User: What is the target?

Reply: It is septation protein SpoVG from Ruminococcus gnavus. The site is mostly strand surface, where hydrophobic side chains lie among polar ones, bordered by a loop and a helix.

User: Here are the sequences.

Target: MNQEIRKEIIKDLELPEIVVQSMSLFPVQPKKTVSIVGIATVEVCGLTIKGVTVKQGQDGLFCNLPQYYSEKDGYRDVVRPTSKRIREAISEAVLQEYKVQKNRRWKT

Starting nanobody: QVQLQESGGGLVQAGGSLRLSCAASGSSISDDPVGWYRQAPGKQREFVAISFEVFFDLAGSVKGRFTISRDNAKNTVYLQMNSLEPEDTAVYYCNVVPKNENYWGQGTQVTVSA

Here is the predicted structure of the unmutated complex.
């Protein structure tokens, strides 16, 4: 199978199933600075991604993938989605689960 | 249940360093997310750092100056604070989240003089 056929297959792939396996909620803080409000474990393509964070910024909630730190390079991604489409799908799944769990914790 | 005790705070001149400790008792925290937060007088509590397994994140205002680490044998999490500025003055709290429940310490005061 040549590279051009492989590229066409990739263009037409549907999004993988994304399962939020678990989530920990942190205290919500007022919005003067970016703050972490949750951390999740996500299953994608038979792999578990730990350390997916939910953050509250000035313009709302957003999702960061796990990073590592070195003095030489600073913060670097451990997991990098291969497309914006996949990145957005992971973020949407995680943010939706955060909103569900936040509402349950508040109401109950 | 988990009980947390922060220590290591104090008075330091700008440019100096402190290392905060959060010692846990009651149960192991090695598999749990741990965070550091701070609250300056008259301000709301703000996120500083989080540790989860080998992954770390820090608030933008402290990146490059603060480092979070763990010693699982001592059931303790550390916050190394370098190049301290007067704006870092606050009570620092640690927080651990076993099984989605939040546990807080009593806090340790950090005061950075000009």
């Amino acid at each position: 199978m040549n590279q051009e056929i492989r590229k066409e297959i990739i263009k037409d792939l549907e999004l993988p199933e994304i399962v939020v396996q678990s989530m920990s909620l942190f205290p919500v803080q007022p919005k003067k600075t970016v703050s972490i409000v949750g951390i999740a474990t996500v299953e994608v393509c038979g792999l578990t991604i730990k350390g997916v964070t939910v953050k509250q910024g000035q313009d709302g909630l957003f999702c960061n993938l796990p990073q590592y730190y070195s003095e030489k390079d600073g913060y670097r991604d451990v997991v990098r989605p291969t497309s914006k489409r996949i990145r957005e799908a992971i973020s949407e799944a995680v943010l939706q689960e955060y909103k569900v769990q936040k509402n349950r914790r508040w109401k109950t | 249940q988990v009980q947390l005790q922060e220590s290591g705070g104090g008075l330091v001149q700008a440019g100096g360093s402190l290392r905060l400790s959060c010692a846990a008792s009651g149960s192991s925290i090695s598999d749990d997310p741990v965070g550091w937060y701070r609250q300056a007088p008259g301000k709301q509590r703000e996120f500083v750092a989080i540790s989860f397994e080998v992954f770390f994140d820090l608030a933008g205002s402290v990146k490059g100056r603060f480092t979070i680490s763990r010693d699982n044998a001592k059931n303790t999490v550390y916050l190394q604070m370098n190049s301290l500025e007067p704006e870092d003055t606050a009570v620092y709290y640690c927080n651990v989240v076993p099984k989605n429940e939040n546990y807080w310490g009593q806090g340790t005061q950090v005061t950075v003089s000009a």

How should I read the results?

Reply: All structures and binding outcomes are computed estimates, and none has been measured. Numbering is sequential along each chain, not by an antibody scheme. Each round edits the best design so far, called the template.

User: What does D57F in CDR2 do?

Reply: Asp57 has no contacts to read, since the starting nanobody cannot be placed reliably. With the edit, predicted affinity rises, and this becomes the template. Phe57 rests on target Ile36, Ile39 and Thr53, a largely nonpolar patch that probably suits a ring better than a charge.

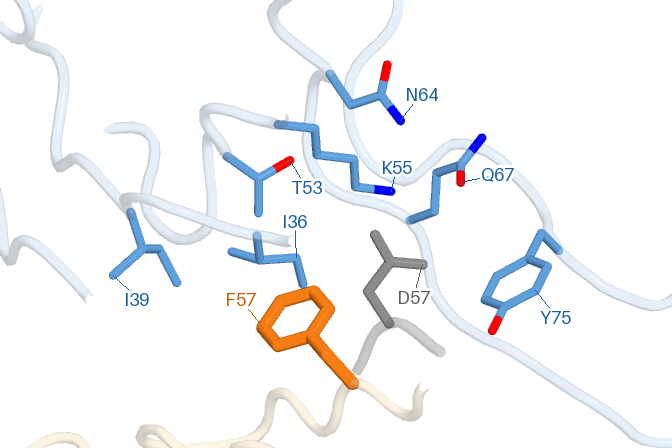
D57F near target Ile36, Ile39 and Thr53, with the old side chain gray, the new one orange and target residues blue. These views use one predicted model apiece and draw its polar contacts as dashes; the text counts only contacts that most of the models share.

User: And F52V, in the same loop?

Reply: Phe52 lies against target Ile39. The prediction is essentially unchanged, so the template stays. Valine reaches the same isoleucine, suggesting that the ring is dispensable.

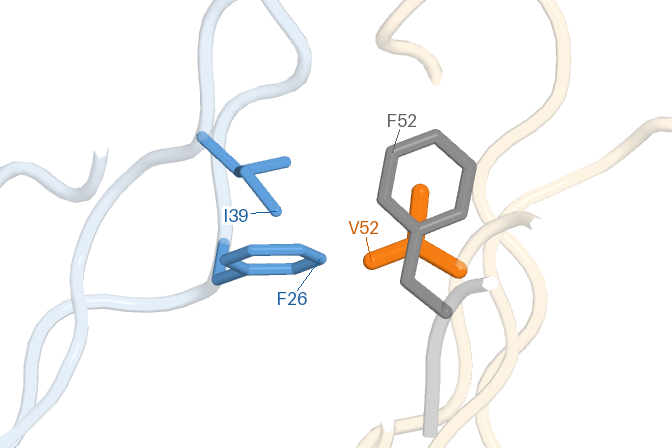
F52V beside target Phe26 and Ile39.

User: What about F55Y with V97P and N100D in CDR3?

Reply: Phe55 covers target Lys50, Gly51 and Pro66, while Val97 grazes target Leu25 and Phe26. Asn100 touches target Ser24 and hydrogen-bonds to target Gln101 and the backbone of Met23 and Leu25. The variant ranks lower and has no reliable placement. Losing the asparagine's bonds might matter, but no edit is isolated.

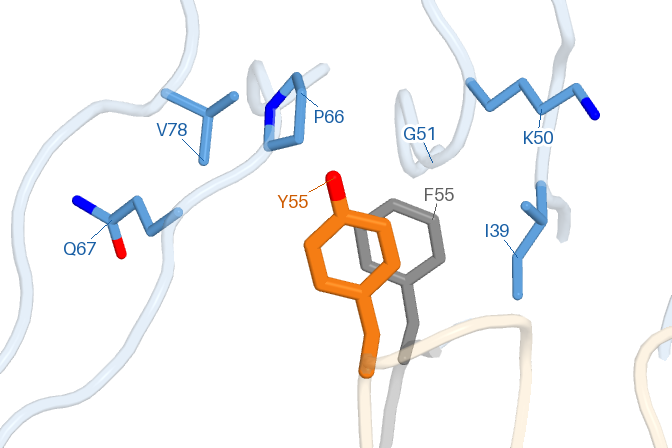
F55Y near target Lys50, Gly51 and Pro66.

User: Suppose F55Y and V97P come with F52G instead?

Reply: Phe52 sits on target Ile39, and Phe55 and Val97 have the contacts just described. The predicted effect is negative, again with no dependable pose. Asn100 is retained, so its loss cannot explain both setbacks.

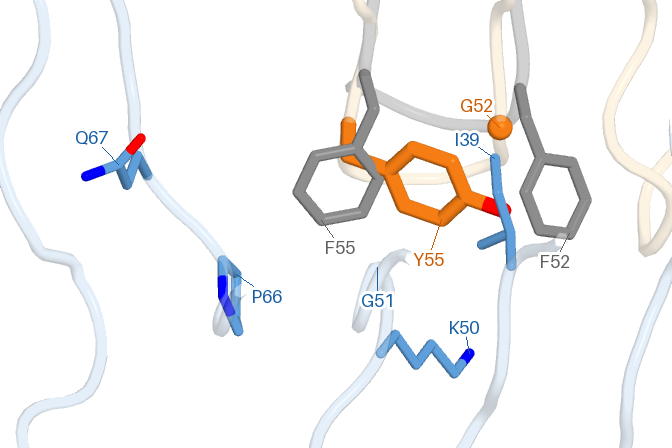
F55Y and F52G near target Ile39, Lys50 and Gly51.

User: How do V97P, P98G and N100D fare?

Reply: Val97 skims the target strand, Asn100 bonds to it, and Pro98 has no lasting contact. The trio comes out ahead in the prediction and becomes the template.

Pro97 now lies on target Ser24, Leu25 and Phe26. Gly98's backbone hydrogen-bonds to target Arg105, which Asp100 only brushes. Binder Pro33 gains target Ser24, Tyr37 gains Phe26, and Asn102 bonds to Leu25's backbone. Shifting the rigid proline may reshape the loop, though the credit belongs to the group.

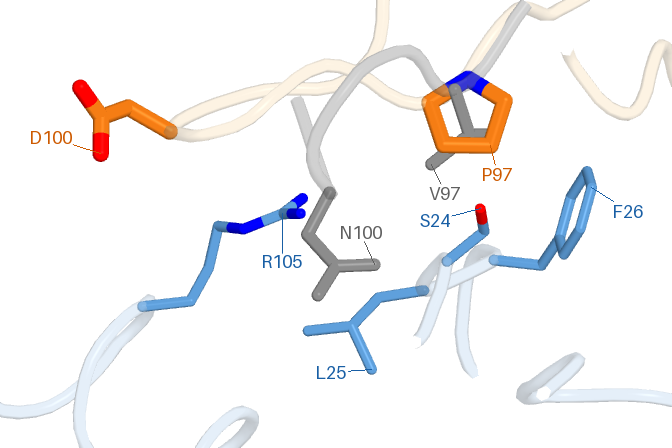
N100D and V97P near target Ser24, Leu25, Phe26 and Arg105, with the old binder laid onto the new pose.

User: What happens with D32V in CDR1, F55Y and E101R?

Reply: Asp32 makes no stable contact, Phe55 covers target Lys50, Gly51 and Pro66, and Glu101 grazes target Arg105. Predicted affinity holds level, and the template stays. Val32 remains unengaged and Arg101 marginal. Tyr55 hydrogen-bonds to target Lys50's backbone, but binder Tyr37 loses target Phe26 and Pro97 loses Leu25, perhaps cancelling the gain.

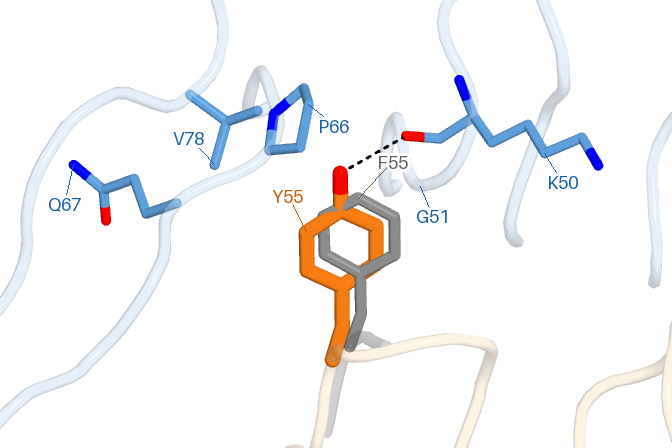
F55Y beside target Lys50, Gly51 and Pro66.

User: And G98Y alone?

Reply: Gly98 bonds through its backbone to target Arg105. The edit is computed to be unfavorable. Tyr98 finds no steady partner, and Pro97 slips off target Leu25. The loop may need a backbone shape that glycine adopts most easily.

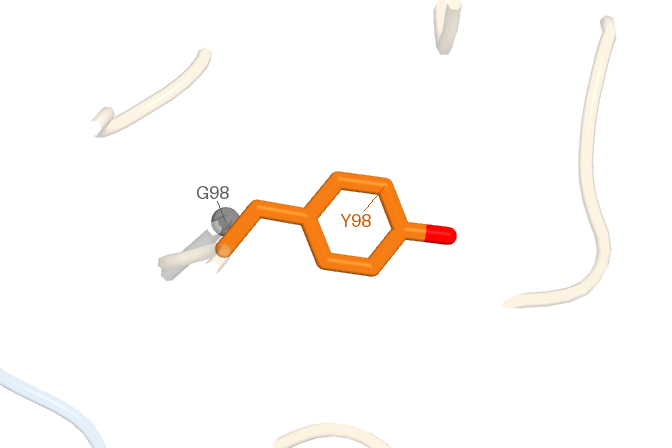
G98Y, with no target residue close enough to be drawn.

User: What of F52W, G98K and D100N?

Reply: Phe52 touches target Ile39 and Gly51, Gly98 bonds to target Arg105, and Asp100 brushes that arginine. This set comes out behind in the prediction. Trp52 adds target Lys50, and Asn100's backbone takes over the arginine bond while Lys98 sits idle. Other contacts shuffle, with binder Tyr37 leaving target Phe26 and Pro97 leaving Ser24. Losing the glycine is a plausible cause.

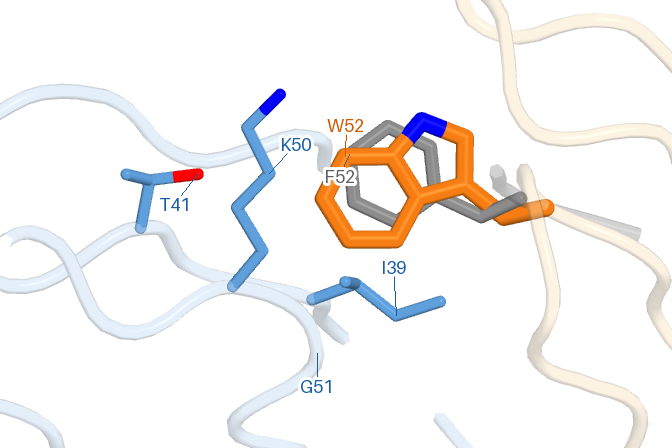
F52W near target Ile39, Lys50 and Gly51.

User: Does F56W change anything?

Reply: Phe56 leans on target Tyr69. The predicted effect is neutral, leaving the template as it is. Trp56 meets the same tyrosine, so either ring seems adequate.

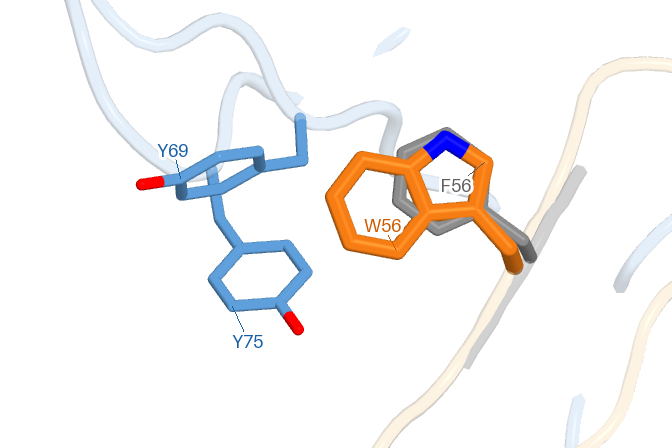
F56W near target Tyr69 and Tyr75.

User: How about F52G, F55Y and E101R together?

Reply: Phe52 contacts target Ile39 and Gly51, Phe55 covers target Lys50, Gly51 and Pro66, and Glu101 skims target Arg105. The combination ranks higher and becomes the template.

Gly52 has no steady contact, but Tyr55 and binder Ile50 now reach target Ile39, and binder Val54 meets target Lys50. Arg101 stays peripheral, and a few contacts fade, including Pro97's with target Leu25. Removing a ring may let its neighbors settle closer. F52G and F55Y were also in an earlier losing set, so context appears to matter.

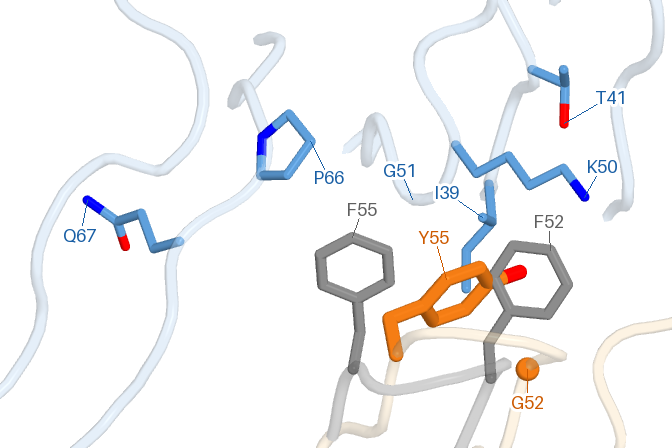
F55Y and F52G beside target Ile39, Lys50 and Gly51.

User: What do P33I, G35W and P97Q do?

Reply: Pro33 and Pro97 both rest on target Ser24 and Phe26, and Gly35 just reaches that phenylalanine. Predicted affinity falls sharply, and no reliable pose remains. Three larger side chains may crowd this spot.

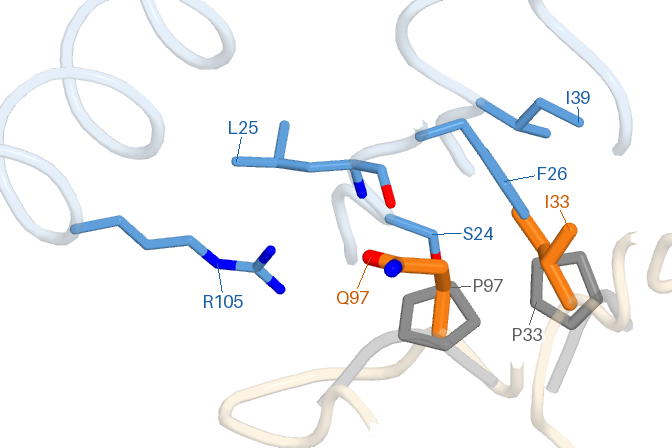
P33I and P97Q near target Ser24 and Phe26, with the variant laid onto the earlier design's pose.

User: And F57W?

Reply: Phe57 sits on target Ile36, Ile39 and Thr53. The predicted effect is negative. Trp57 keeps Ile36 but trades the other two for target Lys55 and Tyr75, suggesting that the larger ring fits the patch less well.

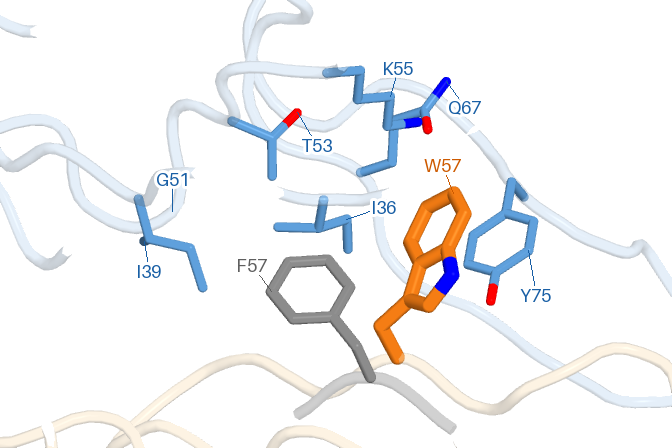
F57W among target Ile36, Ile39, Thr53, Lys55 and Tyr75.

User: What about P97F by itself?

Reply: Pro97 nestles against target Ser24 and Phe26. The variant ranks far lower and cannot be placed with confidence. Since nothing else changes, proline's compact shape or backbone constraint probably matters more than added hydrophobic area.

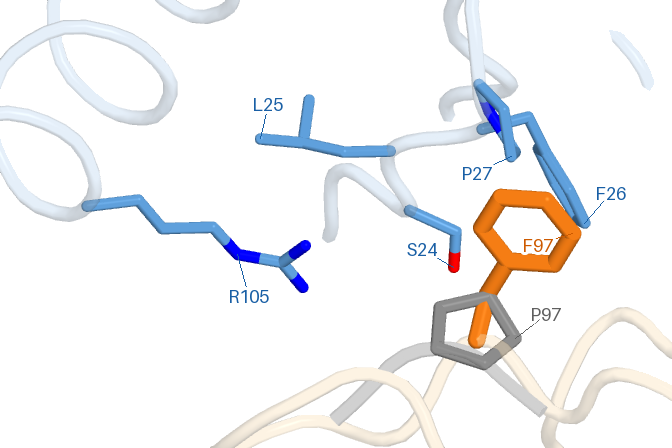
P97F near target Ser24, Leu25 and Phe26, with the variant laid onto the earlier design's pose.

User: How do Y55V, P97H and N102E turn out?

Reply: Tyr55 covers target Ile39, Lys50 and Gly51, and Pro97 meets target Ser24 and Phe26. Asn102 hydrogen-bonds to target Arg105 and Leu25's backbone. The set is computed to be strongly unfavorable, with no trustworthy pose. Replacing the proline might suffice, leaving the other edits hard to judge.

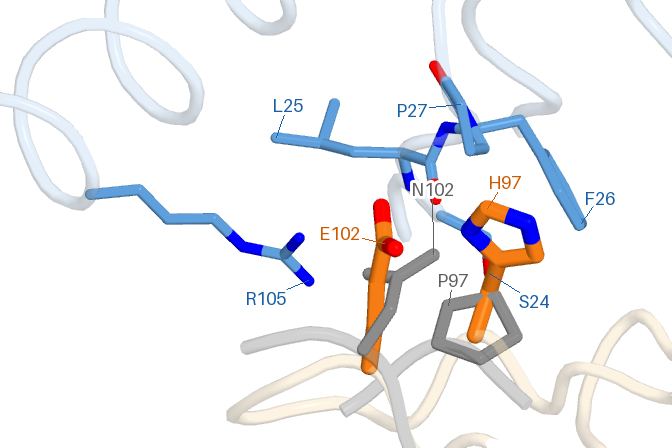
P97H and N102E near target Leu25, Phe26 and Arg105, with the variant laid onto the earlier design's pose.

User: And I50Q, P97V and N102L?

Reply: Ile50 spans target Phe26 and Ile39, while Pro97 and Asn102 hold the contacts just given. This comes out far behind in the prediction, without a settled pose. Glutamine brings polarity to a greasy spot and leucine's side chain cannot hydrogen-bond, but even small valine may be no substitute for the proline.

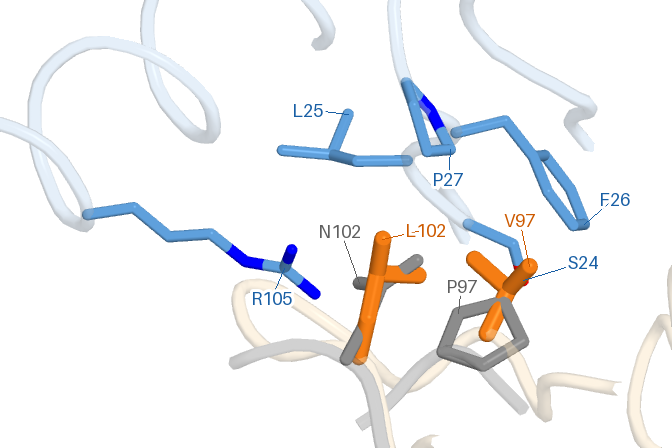
P97V and N102L near target Leu25, Phe26 and Arg105, with the variant laid onto the earlier design's pose.

User: What about P33K, G98W and N102D?

Reply: Pro33 touches target Ser24 and Phe26, Gly98 bonds to target Arg105, and Asn102 bridges that arginine and target Leu25. Predicted affinity falls steeply, and the placement becomes uncertain. Pro97 alone evidently cannot hold the modelled interface. Bulk at 98 or the new charges could be responsible.

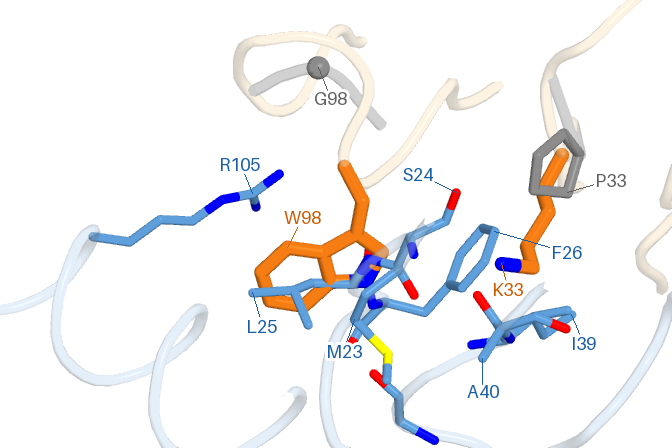
P33K and G98W near target Ser24, Phe26 and Arg105, with the variant laid onto the earlier design's pose.

User: Which design is best overall?

Reply: The round ten template, carrying F52G, F55Y, D57F, V97P, P98G, N100D and E101R. It ranks far higher than the start, with a confidently predicted interface.

Its sequence is: QVQLQESGGGLVQAGGSLRLSCAASGSSISDDPVGWYRQAPGKQREFVAISGEVYFFLAGSVKGRFTISRDNAKNTVYLQMNSLEPEDTAVYYCNVPGKDRNYWGQGTQVTVSA

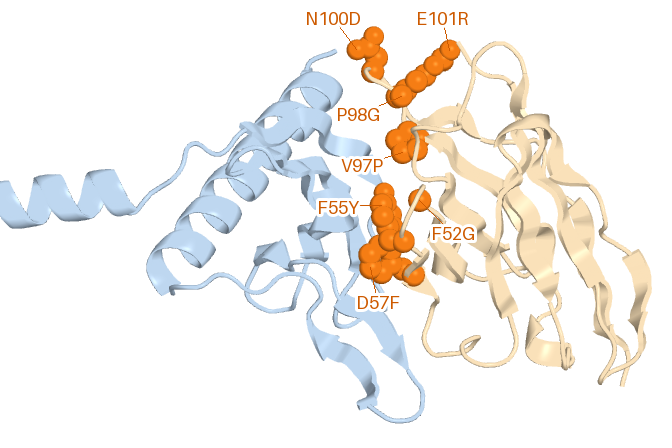
The final complex, with the target pale blue, the binder pale orange and side chains that differ from the start as orange spheres.

User: What does this target want from a binder?

Reply: The predictions favor covering two hydrophobic areas. Around target Ile36 and Ile39, they favor phenylalanine at binder position 57 and an aromatic at 55, with room to shrink 52. Around target Phe26, they favor Pro97, supported by Pro33, Tyr37 and Ile50.

Polar contacts complete the modelled interface: binder Gly98 and Asn102 bond to target Arg105, Asn102 also holds target Leu25's backbone, and binder Glu53 forms a salt bridge with target Lys50.

Single edits argue against aspartate or tryptophan at 57, phenylalanine at 97 and tyrosine at 98. Replacing Pro33, Ile50 or Asn102 also looks risky, though that evidence comes only from combined edits.